The target is a phage virion morphogenesis protein from Gammaproteobacteria.

Target sequence: MAGTALKFDLNQLRSLDKRLEKLGDLDREGLLEGLGAEGESQTRRRIQEEKRGPDGAAWPDWSARYAGTRHGGHSLLLGEGDLLDSIQSRVSGGRVEWGSNLVYAAIHQFGGAGVGSNIPERAYLGISSANEEDLDAVVDDWLRTQEGGL

Starting binder sequence: DDEEFEEKIEELDRKIEEVVAAFLAKIREQLMRSKGKSKNGFMIDIPPIEDLFEELKFLLFAKAKLEKEYEKRQ

A model of the two together, with the target as the first chain:
Amino acid sequence: MAGTALKFDLNQLRSLDKRLEKLGDLDREGLLEGLGAEGESQTRRRIQEEKRGPDGAAWPDWSARYAGTRHGGHSLLLGEGDLLDSIQSRVSGGRVEWGSNLVYAAIHQFGGAGVGSNIPERAYLGISSANEEDLDAVVDDWLRTQEGGL
Amino acid sequence: DDEEFEEKIEELDRKIEEVVAAFLAKIREQLMRSKGKSKNGFMIDIPPIEDLFEELKFLLFAKAKLEKEYEKRQ
Repeated sequence: MAGTALKFDLNQLRSLDKRLEKLGDLDREGLLEGLGAEGESQTRRRIQEEKRGPDGAAWPDWSARYAGTRHGGHSLLLGEGDLLDSIQSRVSGGRVEWGSNLVYAAIHQFGGAGVGSNIPERAYLGISSANEEDLDAVVDDWLRTQEGGL
Repeated sequence: DDEEFEEKIEELDRKIEEVVAAFLAKIREQLMRSKGKSKNGFMIDIPPIEDLFEELKFLLFAKAKLEKEYEKRQ
């Protein structure tokens, strides 16, 4: 009895798999693109507005010497906009990434102490508690879209 | 009947919630491991989760089929 029931269930599962192929697949790329877009948005907002690391701590202010070289249009990590403009995401091979490929971005992320620089750490990448909630919402919204498309 | 349909839908919804929770847990685990160790920047990487996608696909299809069968009885 139990062995027969198990074999029948496997045949039903196989039949359902064929029907799923005909109806299409889940929008996996759409989920990853949504997560990447949210990650970009969170990162840009941190640079443009929040001026706080992912742990919630405000970024260190400029030194008085450096502040004297800046314009009113400049702010922490936002000079000519090169870092902000470099934030992008990429979906490839079932994965998504977001961040910056600028050479100097690592000095801001980690601080310059390891390379003899006095630039303080101003982490612009990371996931705060609020960021986690927004990423969860991306997954939930995507799921509802997949349910509606069946 | 209506009670049997509701029980089956509830069970499928419970299983879907379990898969979604596992999905989110893998995402959170990867995010906790991300530290921005790249010399050229920091990239957060969401790991492949193919087995969870296949299980979710199966459950969503089974739910849709059950809902359509119930509609035919109305």

Every structure and every conclusion about binding here comes from computational prediction, not measurement.

## R28Y

Does R28Y disrupt the binder's association with the target? No, association is predicted to improve. In the binder's first helix, Arg28 has no steady partner. Tyr28 packs against the target's Glu132 and Leu135 and hydrogen-bonds to Asp136 and the backbone of Glu132. This helical patch seems to suit a ring with a polar tip. The variant becomes the incumbent, the best design so far, on which the next mutation is made.

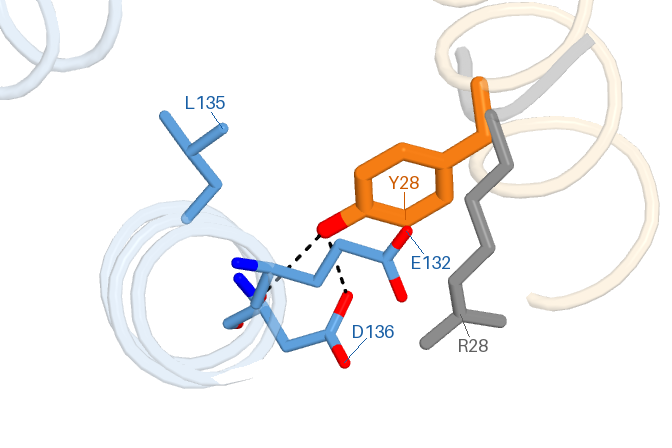
R28Y beside the target's Glu132, Leu135 and Asp136, with the old side chain gray, the new one orange and target residues blue. The close-ups each come from a single predicted structure, whose polar contacts are dashed; the description keeps to bonds found in a majority of the models.

## G41K

Is G41K positive, negative or null for affinity? Strongly positive, the prediction says. Gly41, in the binder's strand, only grazes the target's Ser100 to Leu102. Lys41 lies along the target's Glu97, Trp98 and Gly99, forming a salt bridge with Glu97 and a hydrogen bond with Asn101. It probably helps by covering surface that glycine leaves bare and pairing with an acid. The incumbent now carries R28Y and G41K.

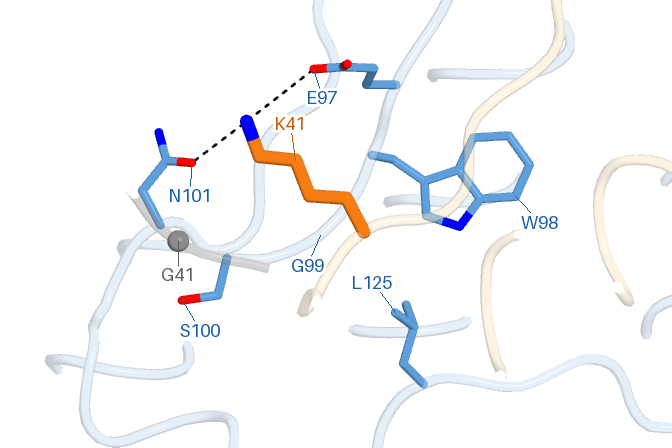
G41K along the target's Glu97 to Asn101, with the old binder overlaid on the new pose.

## E54D and K63E

How does the variant with E54D and K63E stack up against the incumbent on binding? Far behind it, as modelled. In the binder's second helix, Glu54 forms a salt bridge with the target's Arg28, despite lying near Asp25, and Lys63 forms one with the target's Glu147. Neither replacement holds a steady contact, and the binder shifts. Shortening one side chain and reversing the other's charge could each be costly, but their effects cannot be separated. Both are dropped.

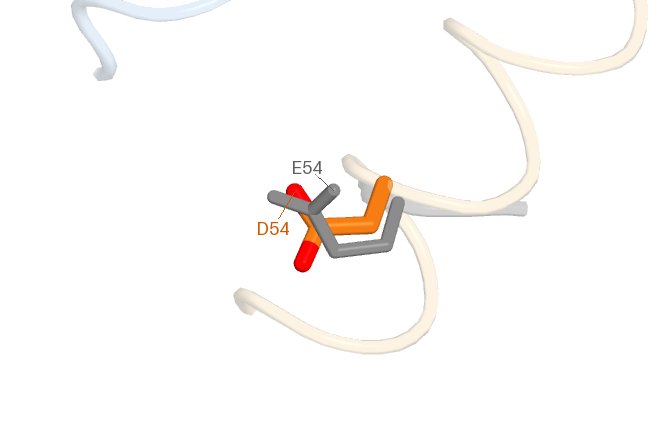
E54D, with the old binder overlaid on the new pose and no target residue near enough to draw.

## F53M

What does F53M do to the binder's affinity? It lowers the predicted affinity. Phe53, in the second helix, nestles among the target's Leu26, Arg28, Leu31 and Trp142. Met53 no longer reaches Leu31, the pose moves, and the binder's Phe23 loses its hold on the target's Leu31 and Val139. A broad, rigid ring probably fills this site better than a flexible chain, so Phe53 stays.

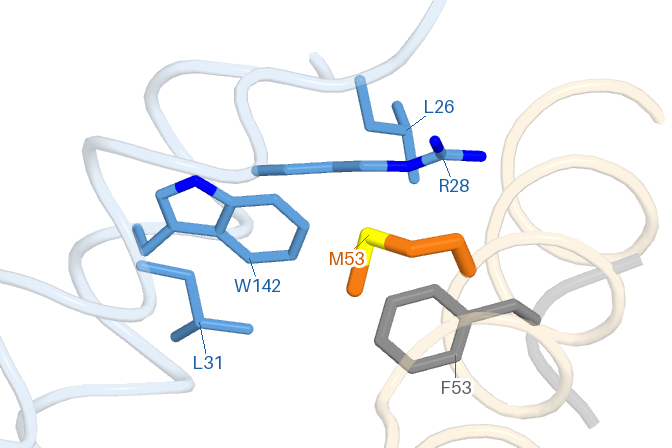
F53M among the target's Leu26, Arg28, Leu31 and Trp142.

## L56V

Does L56V disrupt association? Yes, it is predicted to do so severely. Leu56, a turn along from Phe53, rests against the target's Leu26, Trp142 and Leu143. With valine, no reliable bound arrangement emerges, so there are no new contacts to read. Valine is shorter and less at home in a helix, and either could explain the result. Leucine is kept.

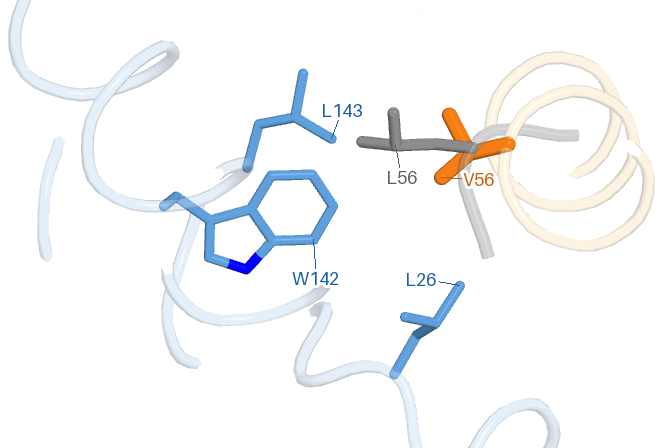
L56V near the target's Leu26, Trp142 and Leu143.

## L31Q

Would you rate L31Q as positive, negative or null for affinity? Negative, going by the prediction. The binder's Leu31, in the first helix, packs against the target's Trp98 and Ile127. Gln31 merely brushes Ile127, and the binder settles differently. A polar amide is probably a poor match for these greasy side chains, and the mutation is discarded.

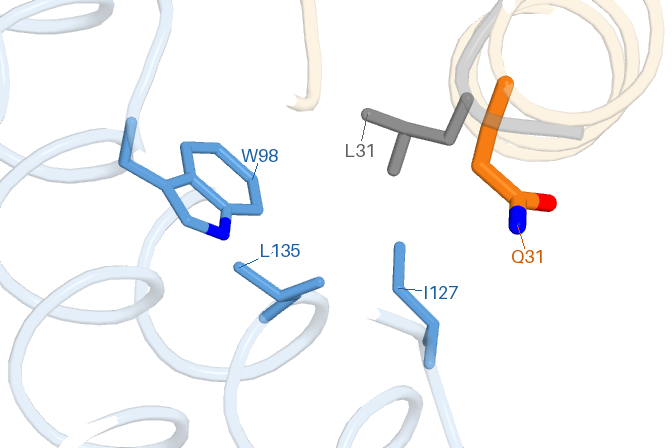
L31Q beside the target's Trp98, Ile127 and Leu135.

## F58P

How does the F58P variant compare with the incumbent? Its predicted binding falls far behind. Phe58, in the second helix, lies against the target's Leu13, Leu16 and Leu20. Pro58 hardly reaches them, and the pose changes, pulling the binder's Phe23 and Leu24 off the target's Val139. Proline both removes the aromatic ring and interrupts helical hydrogen bonding, so this variant alone cannot say which matters. It is set aside.

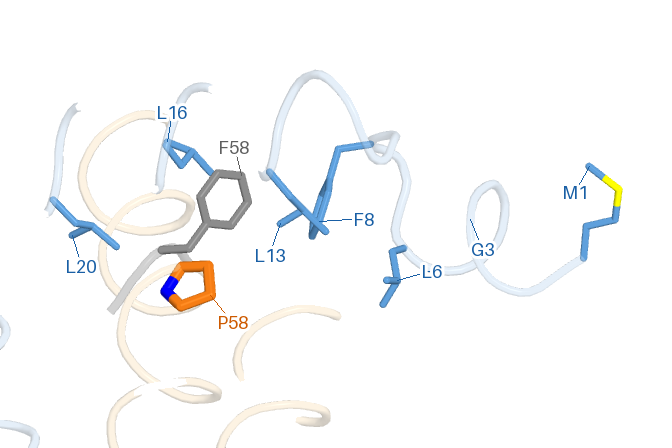
F58P facing the target's Leu13, Leu16 and Leu20.

## F58A

What does F58A do to affinity? Nothing meaningful; computed affinity holds steady. Ala58 gives up the ring's contacts with the target's Leu13, Leu16 and Leu20, and the binder's Phe61 slips off the target's Arg19. Since the ring can go at so little cost, proline's penalty probably comes from distorting the helix. With nothing gained, the incumbent keeps Phe58.

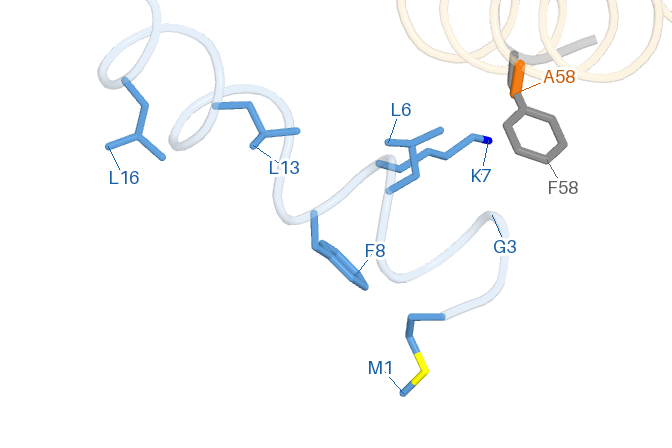
F58A near the target's Leu6, Phe8, Leu13 and Leu16.

## Y28K

Does Y28K disrupt association? Yes, and the predicted loss is large. The binder's Tyr28 packs against the target's Glu132 and Leu135 and hydrogen-bonds to Glu132 and Asp136, whereas Lys28 only skims Glu132. Like the original arginine, lysine finds no firm partner despite the nearby acids. The site appears to reward tyrosine's shape and hydrogen bonding over positive charge, and Tyr28 remains.

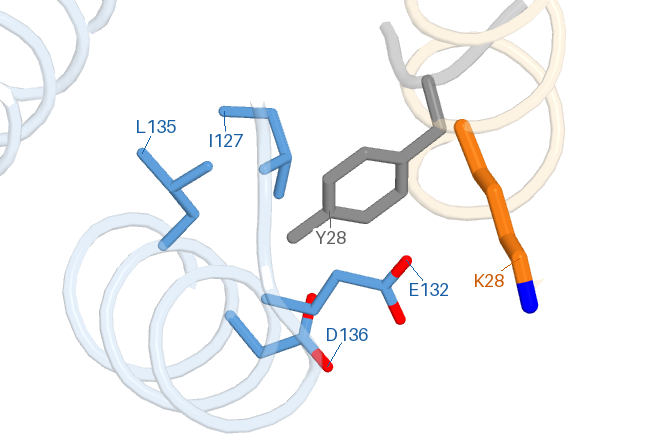
Y28K beside the target's Ile127, Glu132, Leu135 and Asp136.

## K68L

Is K68L positive, negative or null for affinity? Strongly negative, in the model. Lys68, late in the second helix, makes only glancing contact with the target's Leu150. Leu68 packs against the target's Leu16, but the binder moves and its Lys57 loses a salt bridge to the target's Asp25. The new contact may favor a poorer pose, though the contacts do not fully explain so large a drop. Lys68 stays.

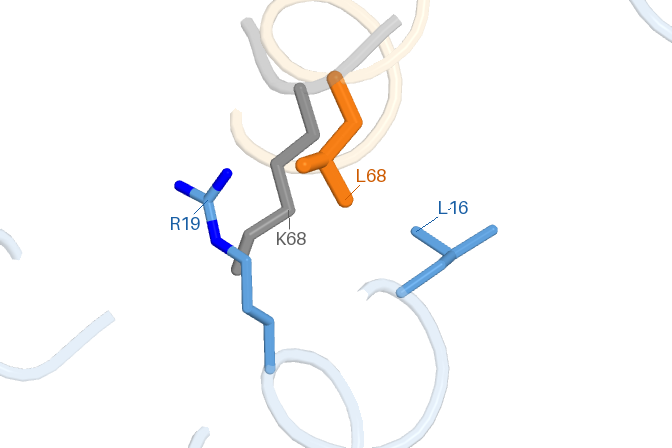
K68L near the target's Leu16 and Arg19, with the old binder overlaid on the new pose.

## S38F and D51F

Where does the variant with S38F and D51F stand against the incumbent? Roughly level in predicted binding. In a binder loop, Ser38 just grazes the target's Phe110, while Phe38 packs against the target's Ala106. Position 51, in the second helix, has no steady contact as either aspartate or phenylalanine. Together the added rings bring no evident benefit, and neither is adopted.

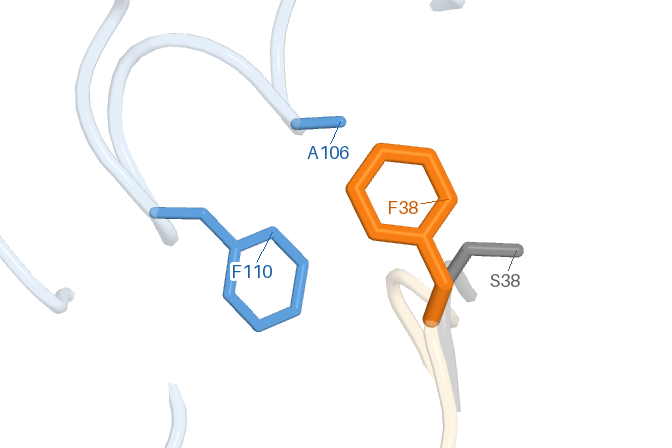
S38F near the target's Ala106 and Phe110.

## L59H

What does L59H do to affinity? Predicted affinity hardly moves. Leu59, in the second helix, touches the target's Leu6, and His59 has no lasting partner. The binder's Lys57 and Phe58 also lose contact with the target's Leu20. As with F58A, packing against the target's N-terminal region looks dispensable. The incumbent is unchanged.

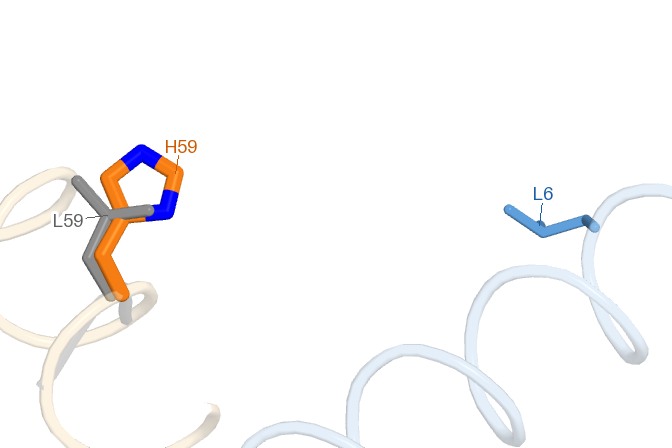
L59H beside the target's Leu6.

## L12E and F23Y

Do L12E and F23Y together disrupt association? Yes, the computed association suffers badly. In the first helix, Leu12 contacts the target's Leu6, and Phe23 packs against the target's Leu31 and Val139. The variant yields no trustworthy pose. Burying a hydroxyl among nonpolar residues could be responsible, as could placing a charge at position 12, but neither is tested alone. Both are rejected.

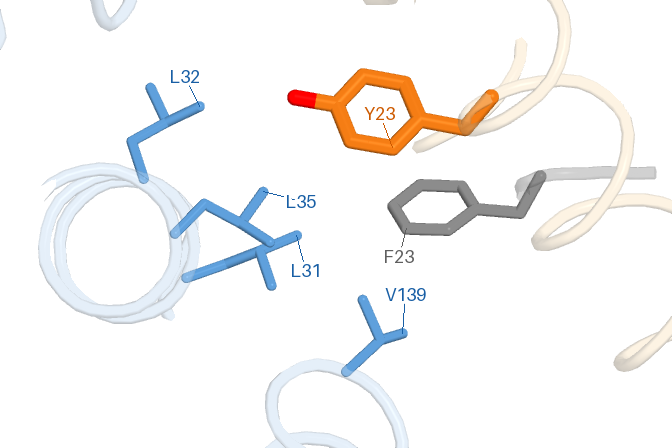
F23Y among the target's Leu31, Leu32, Leu35 and Val139.

## K65L

Should K65L be rated positive, negative or null for affinity? Null, by prediction. Lys65, in the second helix, sits near the like charge of the target's Arg19. Leu65 removes that pairing but scarcely touches the target's Leu13, and the binder's Phe58 and Phe61 lose the target's Leu16. Either the repulsion is minor or the lost packing offsets its relief. Lys65 is retained.

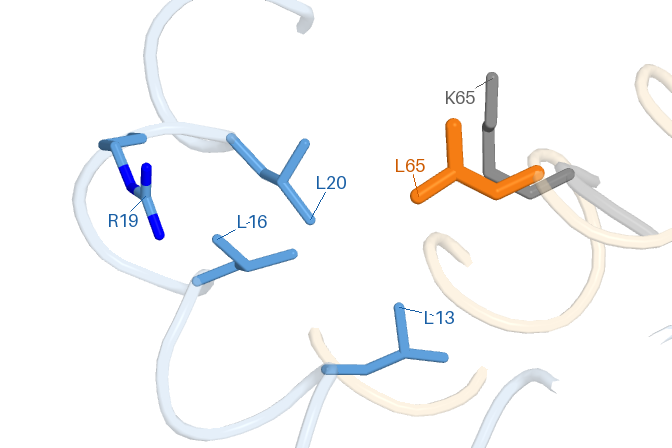
K65L near the target's Leu13, Leu16, Arg19 and Leu20.

## L31F and E54D

How does the variant with L31F and E54D stack up against the incumbent? Far behind it in predicted binding. The binder's Phe31 contacts the target's Gly126 in place of Trp98 and Ile127, and Asp54 loses the salt bridge to the target's Arg28. The binder's Phe23 and Leu24 also come off the target's Val139, suggesting that the larger ring nudges the first helix. Yet E54D appears in both this setback and an earlier one, so the blame cannot be assigned. Neither mutation is kept.

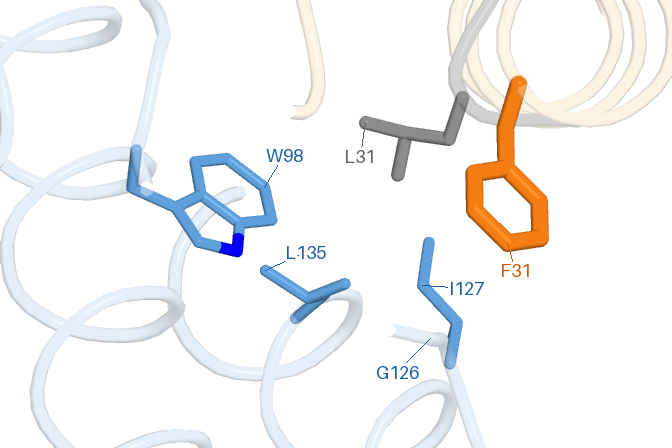
L31F beside the target's Trp98, Gly126, Ile127 and Leu135.

## K35L and I46L

What do K35L and I46L do to affinity? They raise it, according to the prediction. Lys35, in the first helix, only brushes the target's Phe110, while Leu35 packs against the target's Leu125. In the loop after the binder's strand, Leu46 keeps isoleucine's packing against the target's Arg28 and Leu32 and its backbone hydrogen bond to Gly94. The packing against Gly94 passes to the binder's Pro47. The new leucine-to-leucine contact is a plausible source of the gain, but the credit belongs to the pair, and both join the incumbent.

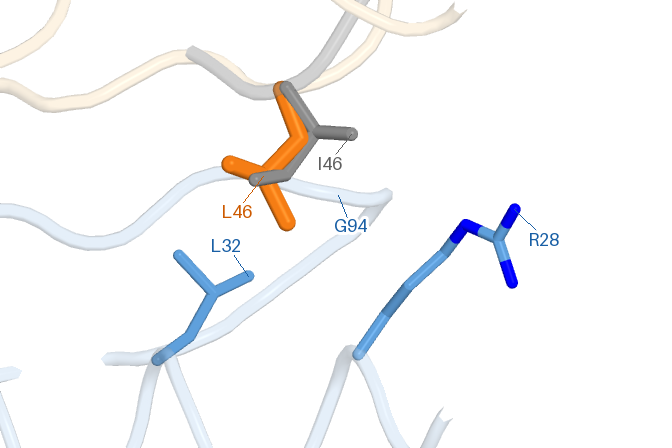
I46L beside the target's Arg28, Leu32 and Gly94.

## M43V

Does M43V disrupt association? No, predicted association is essentially unaffected. Met43, in the binder's strand, lies across the target's Arg95 and Glu97, while Val43 reaches only Arg95. Valine suits strands, and the pairing here probably depends more on the backbone than on this side chain. The incumbent keeps Met43.

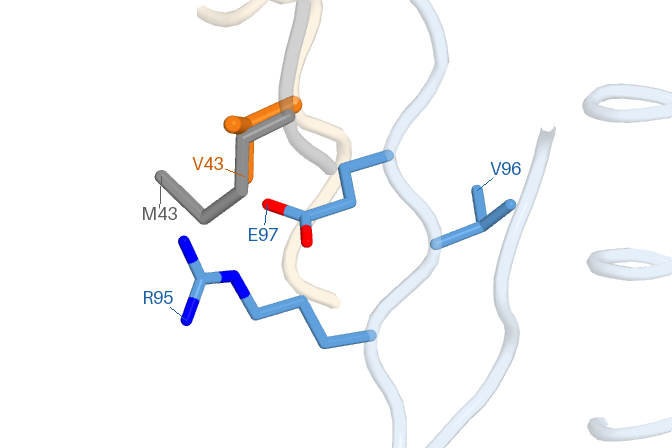
M43V next to the target's Arg95, Val96 and Glu97.

## What the target wants

The best design carries R28Y, K35L, G41K and I46L, and is predicted to bind far better than the start, with a confidently modelled interface.

Final binder sequence: DDEEFEEKIEELDRKIEEVVAAFLAKIYEQLMRSLGKSKNKFMIDLPPIEDLFEELKFLLFAKAKLEKEYEKRQ

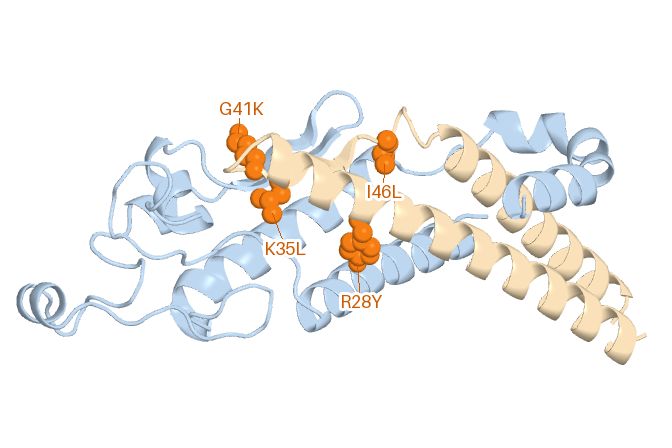
The final complex, with the target pale blue, the binder pale orange and side chains that differ from the start as orange spheres.

The predictions favor a binder strand that pairs with the target's strand, through backbone hydrogen bonds from Phe42 to Trp98 and from Ile44 to Val96. Complementary charges flank this pairing: the binder's Lys41 meets Glu97, and its Asp45 meets Arg95.

In the first helix, they favor tyrosine at 28, for packing and hydrogen bonding at the target's Glu132, Leu135 and Asp136, and leucine at 31, against the target's Trp98. Leucines at 35 and 46 are favored as a pair. In the second helix, the target's patch around Leu26 and Trp142 appears to want an aromatic ring at 53 and leucine at 56. Phe23, Glu54 and Lys63 are prudent to keep, although the evidence comes only from paired mutations.

The predictions argue against lysine or arginine at 28, glutamine at 31, methionine at 53, valine at 56, proline at 58 and leucine at 68. Positions 43, 58, 59 and 65 each tolerate a substitution. An extra hydrophobic contact is not enough in itself: the modelled gains come from adding contacts while preserving the central packing and strand pairing.